The target is a RidA family protein.

Target sequence: MPVTRFSPDGLQPHTPYEHVAVATGSRHIHVSGQIARLADGSPVAPGDLTGQVAQALRNTGRALAGADASFEDVVRLTFYVTNWSPEKIGPFMAGIESVVEELGLPWPLPPASLIGVDHLFEPDVLVELEATAISE

Starting nanobody, numbered sequentially along the chain: EVQLVESGGGLVQAGESLRLSCAASGSNLYIFLMGWYRQPPGKQREGVAAIDSVGRTEYAESVKGRFAISKANAKNTVYLQMNSLRPEDTAVYYCKVGNFLGEYWGQGTQVTVSS

Modelled complex:
């Protein structure tokens, strides 16, 4: 069964994500926090939030593919961003938008949160992405 | 907190073209949906065209093939190229933008198409 996404009346309209995702299926897929690092551990886009968001999404797509899933199966995205402030919304969203076609991201996105934190595991990491998916 | 300035309306003959523009300004501005609506004389406002932040477009059936929506992200500006205009396209045209804080509407610009 495909994931059904919608935003009911009474919640903030015109958001770049849907407020609700409903899915049925026996496979519950949890993707560990992804950061902007290649498989060999080398960093991607140091100091560049836009580039790091894009790479975290690419890494998430690779993890999903490893479970025979795609972003169409995703029911939840959670972004942790270091030292969040409102002026970062543009660079942050640009990172996502840059990979929508490449990765086949649902648009609007699945239900999503952005949570500001002081720091992540490594000092150079600006963003970490967790994802949950459900499939048949 | 978002201000919209529309321009480009006017009086034209049937078959001619006009280009509307709408520039958005404000602090911490991120706009994920922009569009054009119109209100013909004596009728309710209706959707004309929309473009999202990734460039996907939608059009009312009555304008497909004649109107084109586009945007200039660096200027937070949306355009409506209106070709092959007909008298029934006569209306006040409003831009609308959506961001995390809500919906914002422009003041409207008059387009009049004479036969």
């Amino acid at each position: 069964m495909p994931v059904t996404r919608f935003s009911p009346d009474g919640l903030q309209p015109h958001t770049p994500y849907e407020h609700v995702a409903v899915a049925t299926g026996s496979r519950h897929i949890h993707v560990s926090g992804q950061i902007a690092r290649l498989a060999d551990g080398s960093p991607v886009a140091p100091g560049d939030l836009t580039g790091q968001v894009a790479q975290a999404l690419r890494n998430t797509g690779r993890a999903l593919a490893g479970a025979d899933a795609s972003f169409e199966d995703v029911v939840r995205l959670t972004f942790y961003v270091t030292n969040w402030s409102p002026e970062k919304i543009g660079p942050f969203m640009a990172g996502i938008e840059s990979v929508v076609e490449e990765l086949g991201l649902p648009w609007p996105l699945p239900p999503a949160s952005l949570i500001g934190v002081d720091h992540l595991f490594e000092p150079d990491v600006l963003v970490e992405l967790e994802a949950t998916a459900i499939s048949e | 907190e978002v201000q919209l300035v529309e321009s480009g309306g006017g009086l034209v003959q049937a078959g001619e073209s006009l280009r509307l523009s709408c520039a958005a300004s404000g602090s911490n501005l991120y706009i994920f949906l922009m569009g054009w609506y119109r209100q013909p004389p004596g009728k309710q406002r209706e959707g004309v065209a929309a473009i999202d932040s990734v460039g996907r477009t939608e059009y009312a059936e009555s304008v497909k093939g004649r109107f084109a929506i586009s945007k200039a992200n660096a200027k937070n500006t949306v355009y409506l190229q209106m070709n092959s205009l007909r008298p029934e396209d006569t209306a006040v045209y409003y831009c609308k933008v959506g961001n995390f804080l809500g919906e914002y509407w422009g003041q409207g610009t008059q387009v009049t198409v004479s036969s």

Every structure and outcome here is a computed view of the interface, and none was measured in a laboratory.

## Round 1: L33Y

The binder's L33, in CDR1, only grazed the target's H14. With L33Y adopted, the target was predicted to be held more tightly, and the substitution was kept. Y33 packed against H14, while the binder's E103 lost its contacts with that histidine and its F100 lost a backbone hydrogen bond to the target's Q12. An aromatic ring against the imidazole apparently outweighed those losses.

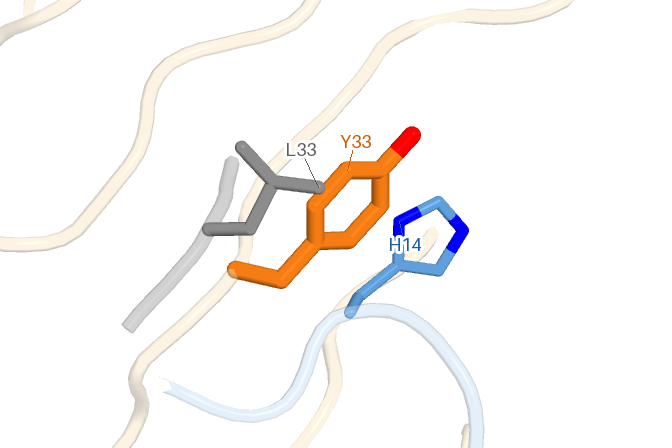
L33Y beside the target's H14, with the old side chain gray, the new one orange and target residues blue. These views use one predicted model apiece and draw its polar contacts as dashes; the description keeps to bonds found in a majority of the models.

## Round 2: S53F+R56K

In CDR2, S53 hydrogen-bonded to the target's E97, and R56 lay against the target's W107 and hydrogen-bonded to its backbone. Once the binder acquired S53F+R56K, the modelled complex was far less stable. F53 reached the target's P16, W107 and P108, but the serine's hydrogen bond was gone and K56 made no lasting contact. The added hydrophobic surface probably could not repay the lost polar anchors, though either substitution could have been responsible.

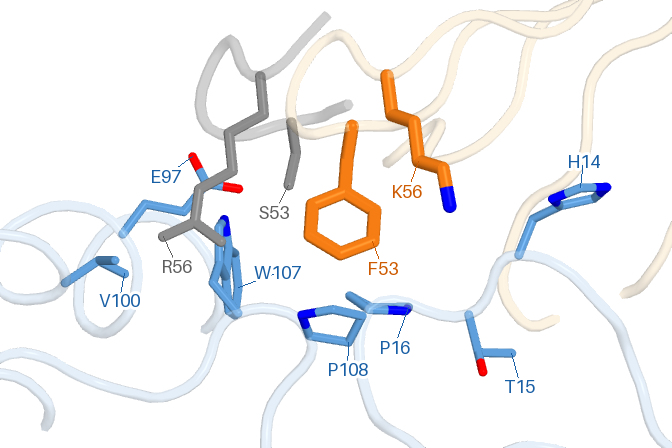
S53F+R56K with the target's P16, E97, W107 and P108.

## Round 3: F32L+S53D

F32 in CDR1 rested on the target's H14, T15 and P16 loop, and S53 bonded to the target's E97. After F32L+S53D, the complex was expected to form far less readily. The binder shifted, L32 merely brushed the loop, and D53 sat close to E97. Repulsion between the two carboxylates and the loss of the ring were both plausible causes.

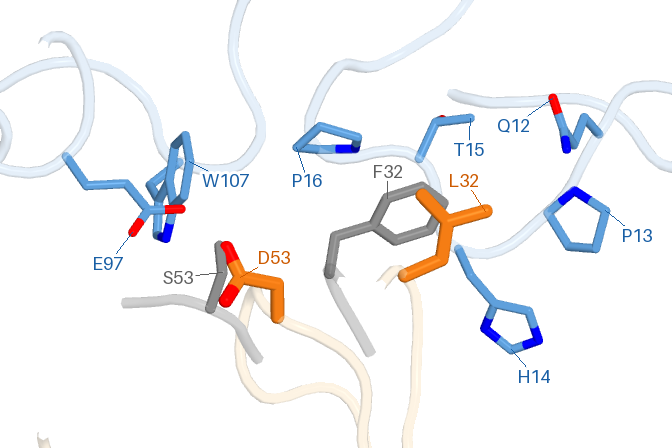
F32L+S53D with the target's H14, T15, P16 and E97.

## Round 4: Y30E+N99K

Y30 in CDR1 lay across the target's helical I89, M93 and E97, hydrogen-bonding to the last. N99 in CDR3 made a backbone hydrogen bond to the target's Q12. As a result of Y30E+N99K, much predicted affinity was lost. The binder could not be placed reliably, so there were no new contacts to read. Glutamate would seem a poor match for a greasy patch bordered by an acid, but the lysine may also have mattered.

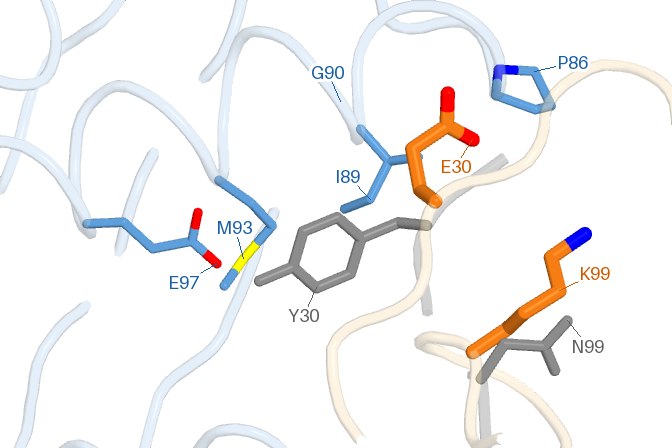
Y30E+N99K with the target's I89, M93 and E97.

## Round 5: Y30N+N99H

The same binder positions received uncharged side chains, replacing Y30 on the target's helix and N99 by the target's Q12. For the Y30N+N99H variant, the interface was predicted to bind far worse. Again no dependable pose emerged. Added charge was therefore unlikely to be the whole story in round 4. Both pairs removed the tyrosine ring, although both also replaced N99.

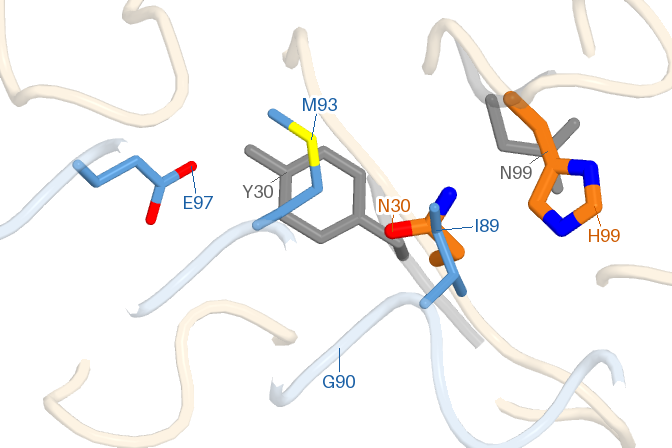
Y30N+N99H with the target's I89, G90, M93 and E97.

## Round 6: S53L+L101A

The binder's S53 was hydrogen-bonded to the target's E97, while L101 in CDR3 scarcely reached the target's Q12. With S53L+L101A in place, the model held the target far more weakly. L53 packed against the target's P16, E97 and W107, but the binder's Y30 and V54 no longer packed against E97. A101 stayed peripheral. I suspect leucine crowded the glutamate while offering it no hydrogen bond.

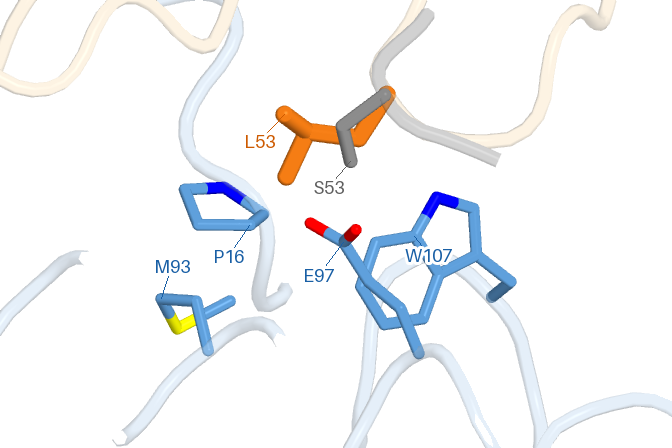
S53L with the target's P16, M93, E97 and W107.

## Round 7: L29N+F100G

L29 in CDR1 made glancing contact with the target's P86, and F100 in CDR3 packed against the target's P16 and I89. When the binder took on L29N+F100G, the computed complex was less stable. Neither new residue kept a steady contact, and the binder's N99 lost its backbone bond to the target's Q12. Glycine probably both uncovered a hydrophobic patch and loosened CDR3, though its effect was not separated from that of L29N.

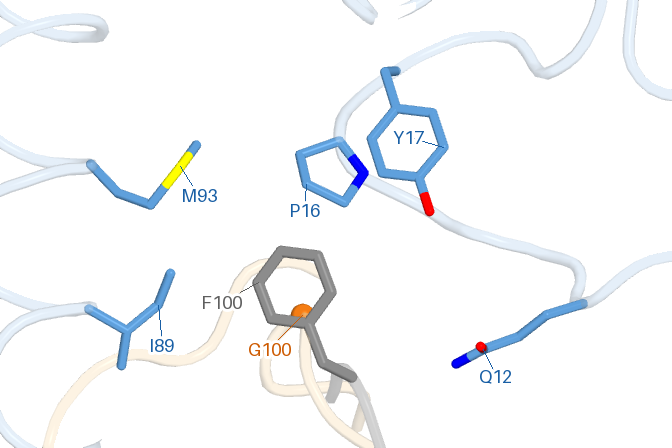
F100G with the target's Q12, P16, Y17, I89 and M93.

## Round 8: V54I+G55N

In CDR2, V54 packed against the target's E97 and W107, while G55 had no regular partner. Following V54I+G55N, the complex was predicted to form more readily, and this became the best design so far. I54 kept the same partners, N55 made no steady contact, and the binder's E103 now touched the target's P13. Isoleucine may have filled the space beside the tryptophan better, or asparagine may have influenced the turn. The contacts did not settle it.

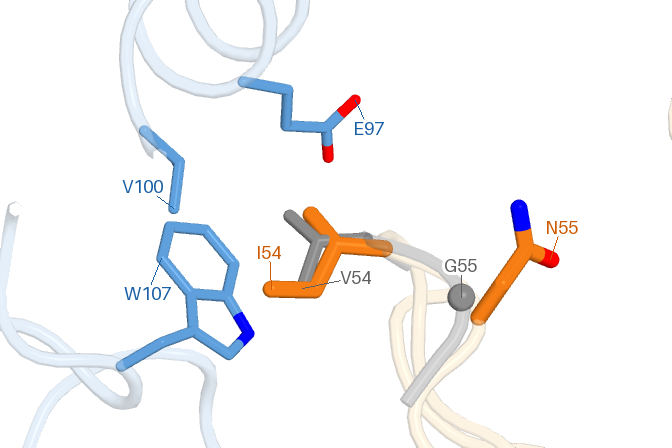
V54I+G55N with the target's E97, V100 and W107.

## Round 9: Y30F+F100Y

The binder's Y30 packed against the target's I89 and M93 and hydrogen-bonded to E97, while its F100 contacted the target's P16, Y17, I89 and M93. Y30F+F100Y, which removed one hydroxyl and added another, cost a great deal of predicted affinity. F30 stayed on the helix but could not bond to E97, and Y100 only skimmed the target's Q12 and Y17. A hydroxyl seemed useful beside the acid and awkward in the hydrophobic patch, although the two effects could not be disentangled.

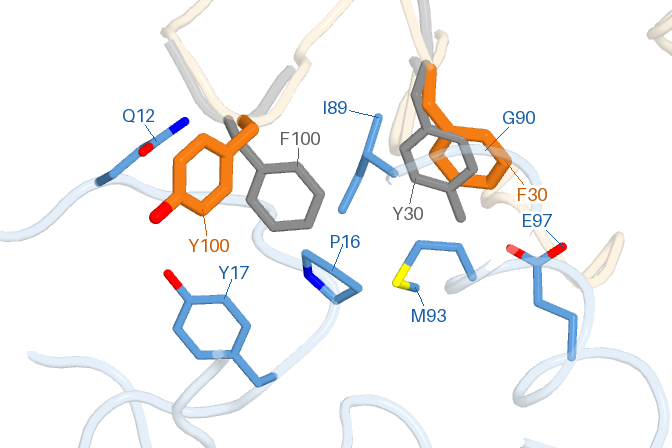
Y30F+F100Y with the target's Q12, Y17, I89, M93 and E97.

## Round 10: I31F+G98A

Neither I31 in CDR1 nor G98 in CDR3 touched the target consistently. The I31F+G98A variant was computed to bind better, and both substitutions were carried forward. The new residues also stayed clear of the target. Elsewhere, the binder's Y30 gained contact with the target's G90 and its I54 with the target's V100, while its E103 left the target's P13. The benefit was presumably indirect, perhaps from better-supported loops, and could not be assigned to either substitution.

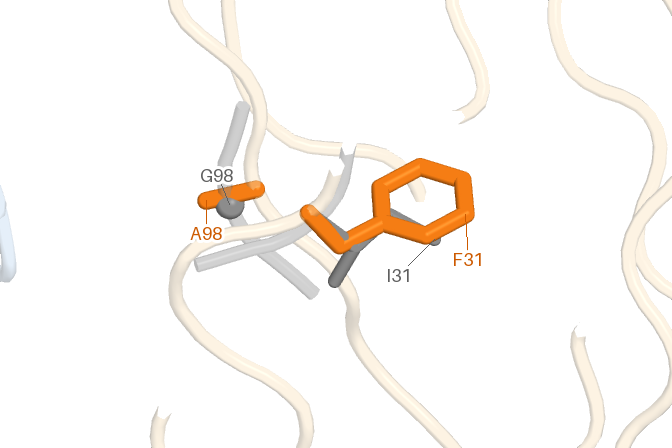
I31F+G98A, with no target residue near enough to be drawn.

## Round 11: F32T+S53Y

The binder's F32 still covered the target's H14, T15 and P16, and its S53 still bonded to the target's E97. With F32T+S53Y adopted, the predicted grip on the target was far weaker. No reliable pose was found. Threonine likely offered the loop too little surface, and tyrosine, despite its hydroxyl, was probably too long to bond where serine had.

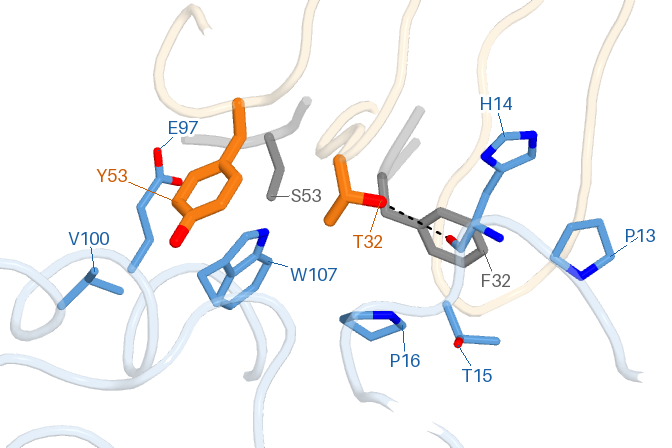
F32T+S53Y with the target's H14, T15, P16, E97 and W107.

## Round 12: F32Y+Y33H

The binder's F32 and Y33 both packed against the target's H14, with F32 extending over T15 and P16. On acquiring F32Y+Y33H, the binder formed a less stable modelled complex. Both positions kept their packing partners, and Y32 even added a hydrogen bond to the target's Q12. The contacts did not explain the decline. The smaller histidine ring or the cost of burying a hydroxyl might have contributed.

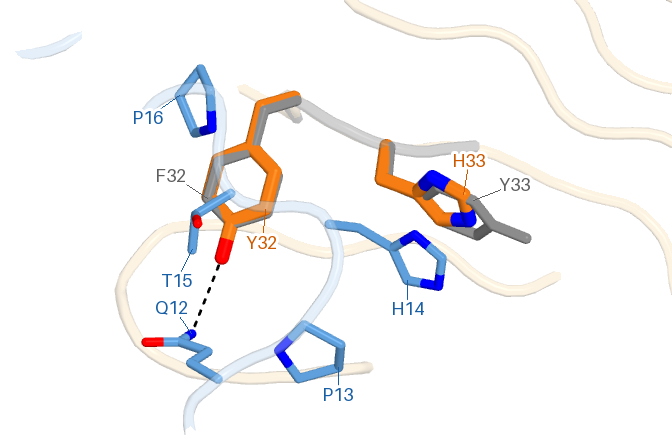
F32Y+Y33H with the target's Q12, H14, T15 and P16.

## Round 13: F32A

Here the binder's F32 alone was changed, removing the ring that lay on the target's H14, T15 and P16. After F32A, the complex was expected to form far less readily. The binder had no trustworthy placement. This single substitution tied the loss to position 32 and suggested that the ring was a main anchor.

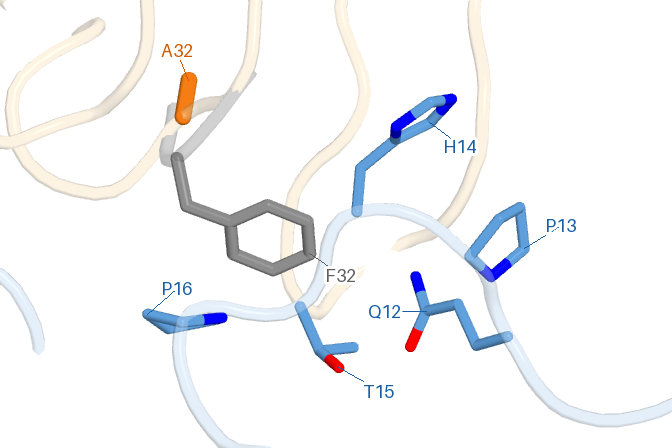
F32A laid onto the earlier design's pose, with the target's H14, T15 and P16.

## Round 14: F32L

Leucine alone replaced the binder's F32 against the same target loop. As a result of F32L, predicted affinity fell sharply. L32 still packed against the target's H14, T15 and P16, but its neighbors rearranged. The binder's Y33 lost H14 while its A98 and E103 gained it, and the backbone bond to the target's Q12 passed from N99 to F100. Hydrophobicity apparently was not enough, and the loop seemed to need a flat ring. This substitution could also account for much of the loss in round 3.

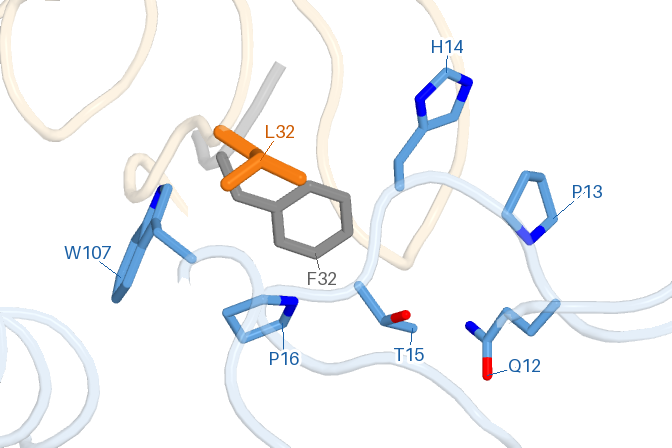
F32L with the target's Q12, H14, T15 and P16.

## Round 15: S53K+G102I

The binder's S53 bonded to the target's E97, and G102 in CDR3 lay just within reach of the target's Q12. For the S53K+G102I variant, the interface was predicted to bind far worse. No convincing pose remained. Lysine might in principle pair with E97, but it was probably too long for the site, and isoleucine may have strained a turn that relied on glycine.

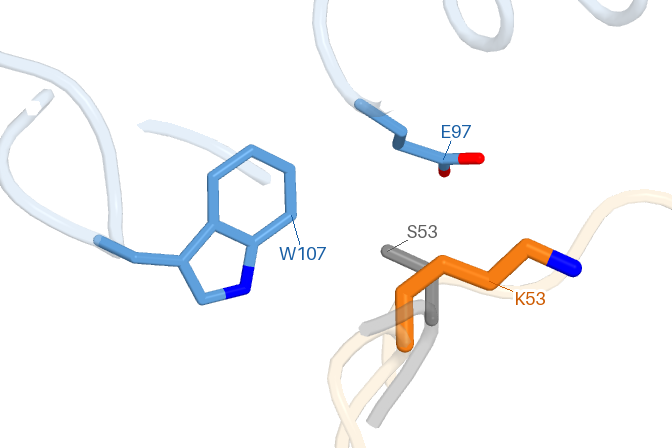
S53K with the target's E97 and W107.

## The resulting design

The best design overall came from round 10 and carried I31F+L33Y+V54I+G55N+G98A. It was predicted to bind far better than the starting nanobody, with moderate confidence in the modelled interface.

Final sequence: EVQLVESGGGLVQAGESLRLSCAASGSNLYFFYMGWYRQPPGKQREGVAAIDSINRTEYAESVKGRFAISKANAKNTVYLQMNSLRPEDTAVYYCKVANFLGEYWGQGTQVTVSS

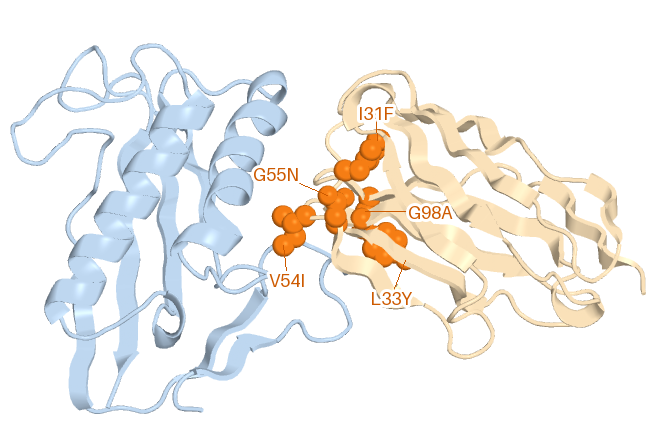
The whole final complex, with the target pale blue, the binder pale orange and side chains that differ from the start as orange spheres.

## What the target wants

The predictions favored aromatic rings against the target's H14, T15 and P16 loop. Phenylalanine at binder position 32 and tyrosine at 33 had the clearest support, since both positions were tested alone.

The remaining preferences rested on paired substitutions and were less certain. The target's E97 favored hydrogen bonds from the binder's Y30, whose ring also covered the target's I89 and M93, and from the small S53. The target's P16, Y17, I89 and M93 suited a plain phenyl ring at binder position 100. The target's W107 was well served by the binder's I54 and R56, and the target's Q12 bonded through the backbone to the binder's N99.

The predictions argued against nonaromatic residues at binder position 32, bulk or charge at 53, giving up the tyrosine at 30, and glycine or tyrosine at 100. They favored keeping these anchors and making modest changes around them, even at positions that did not touch the target.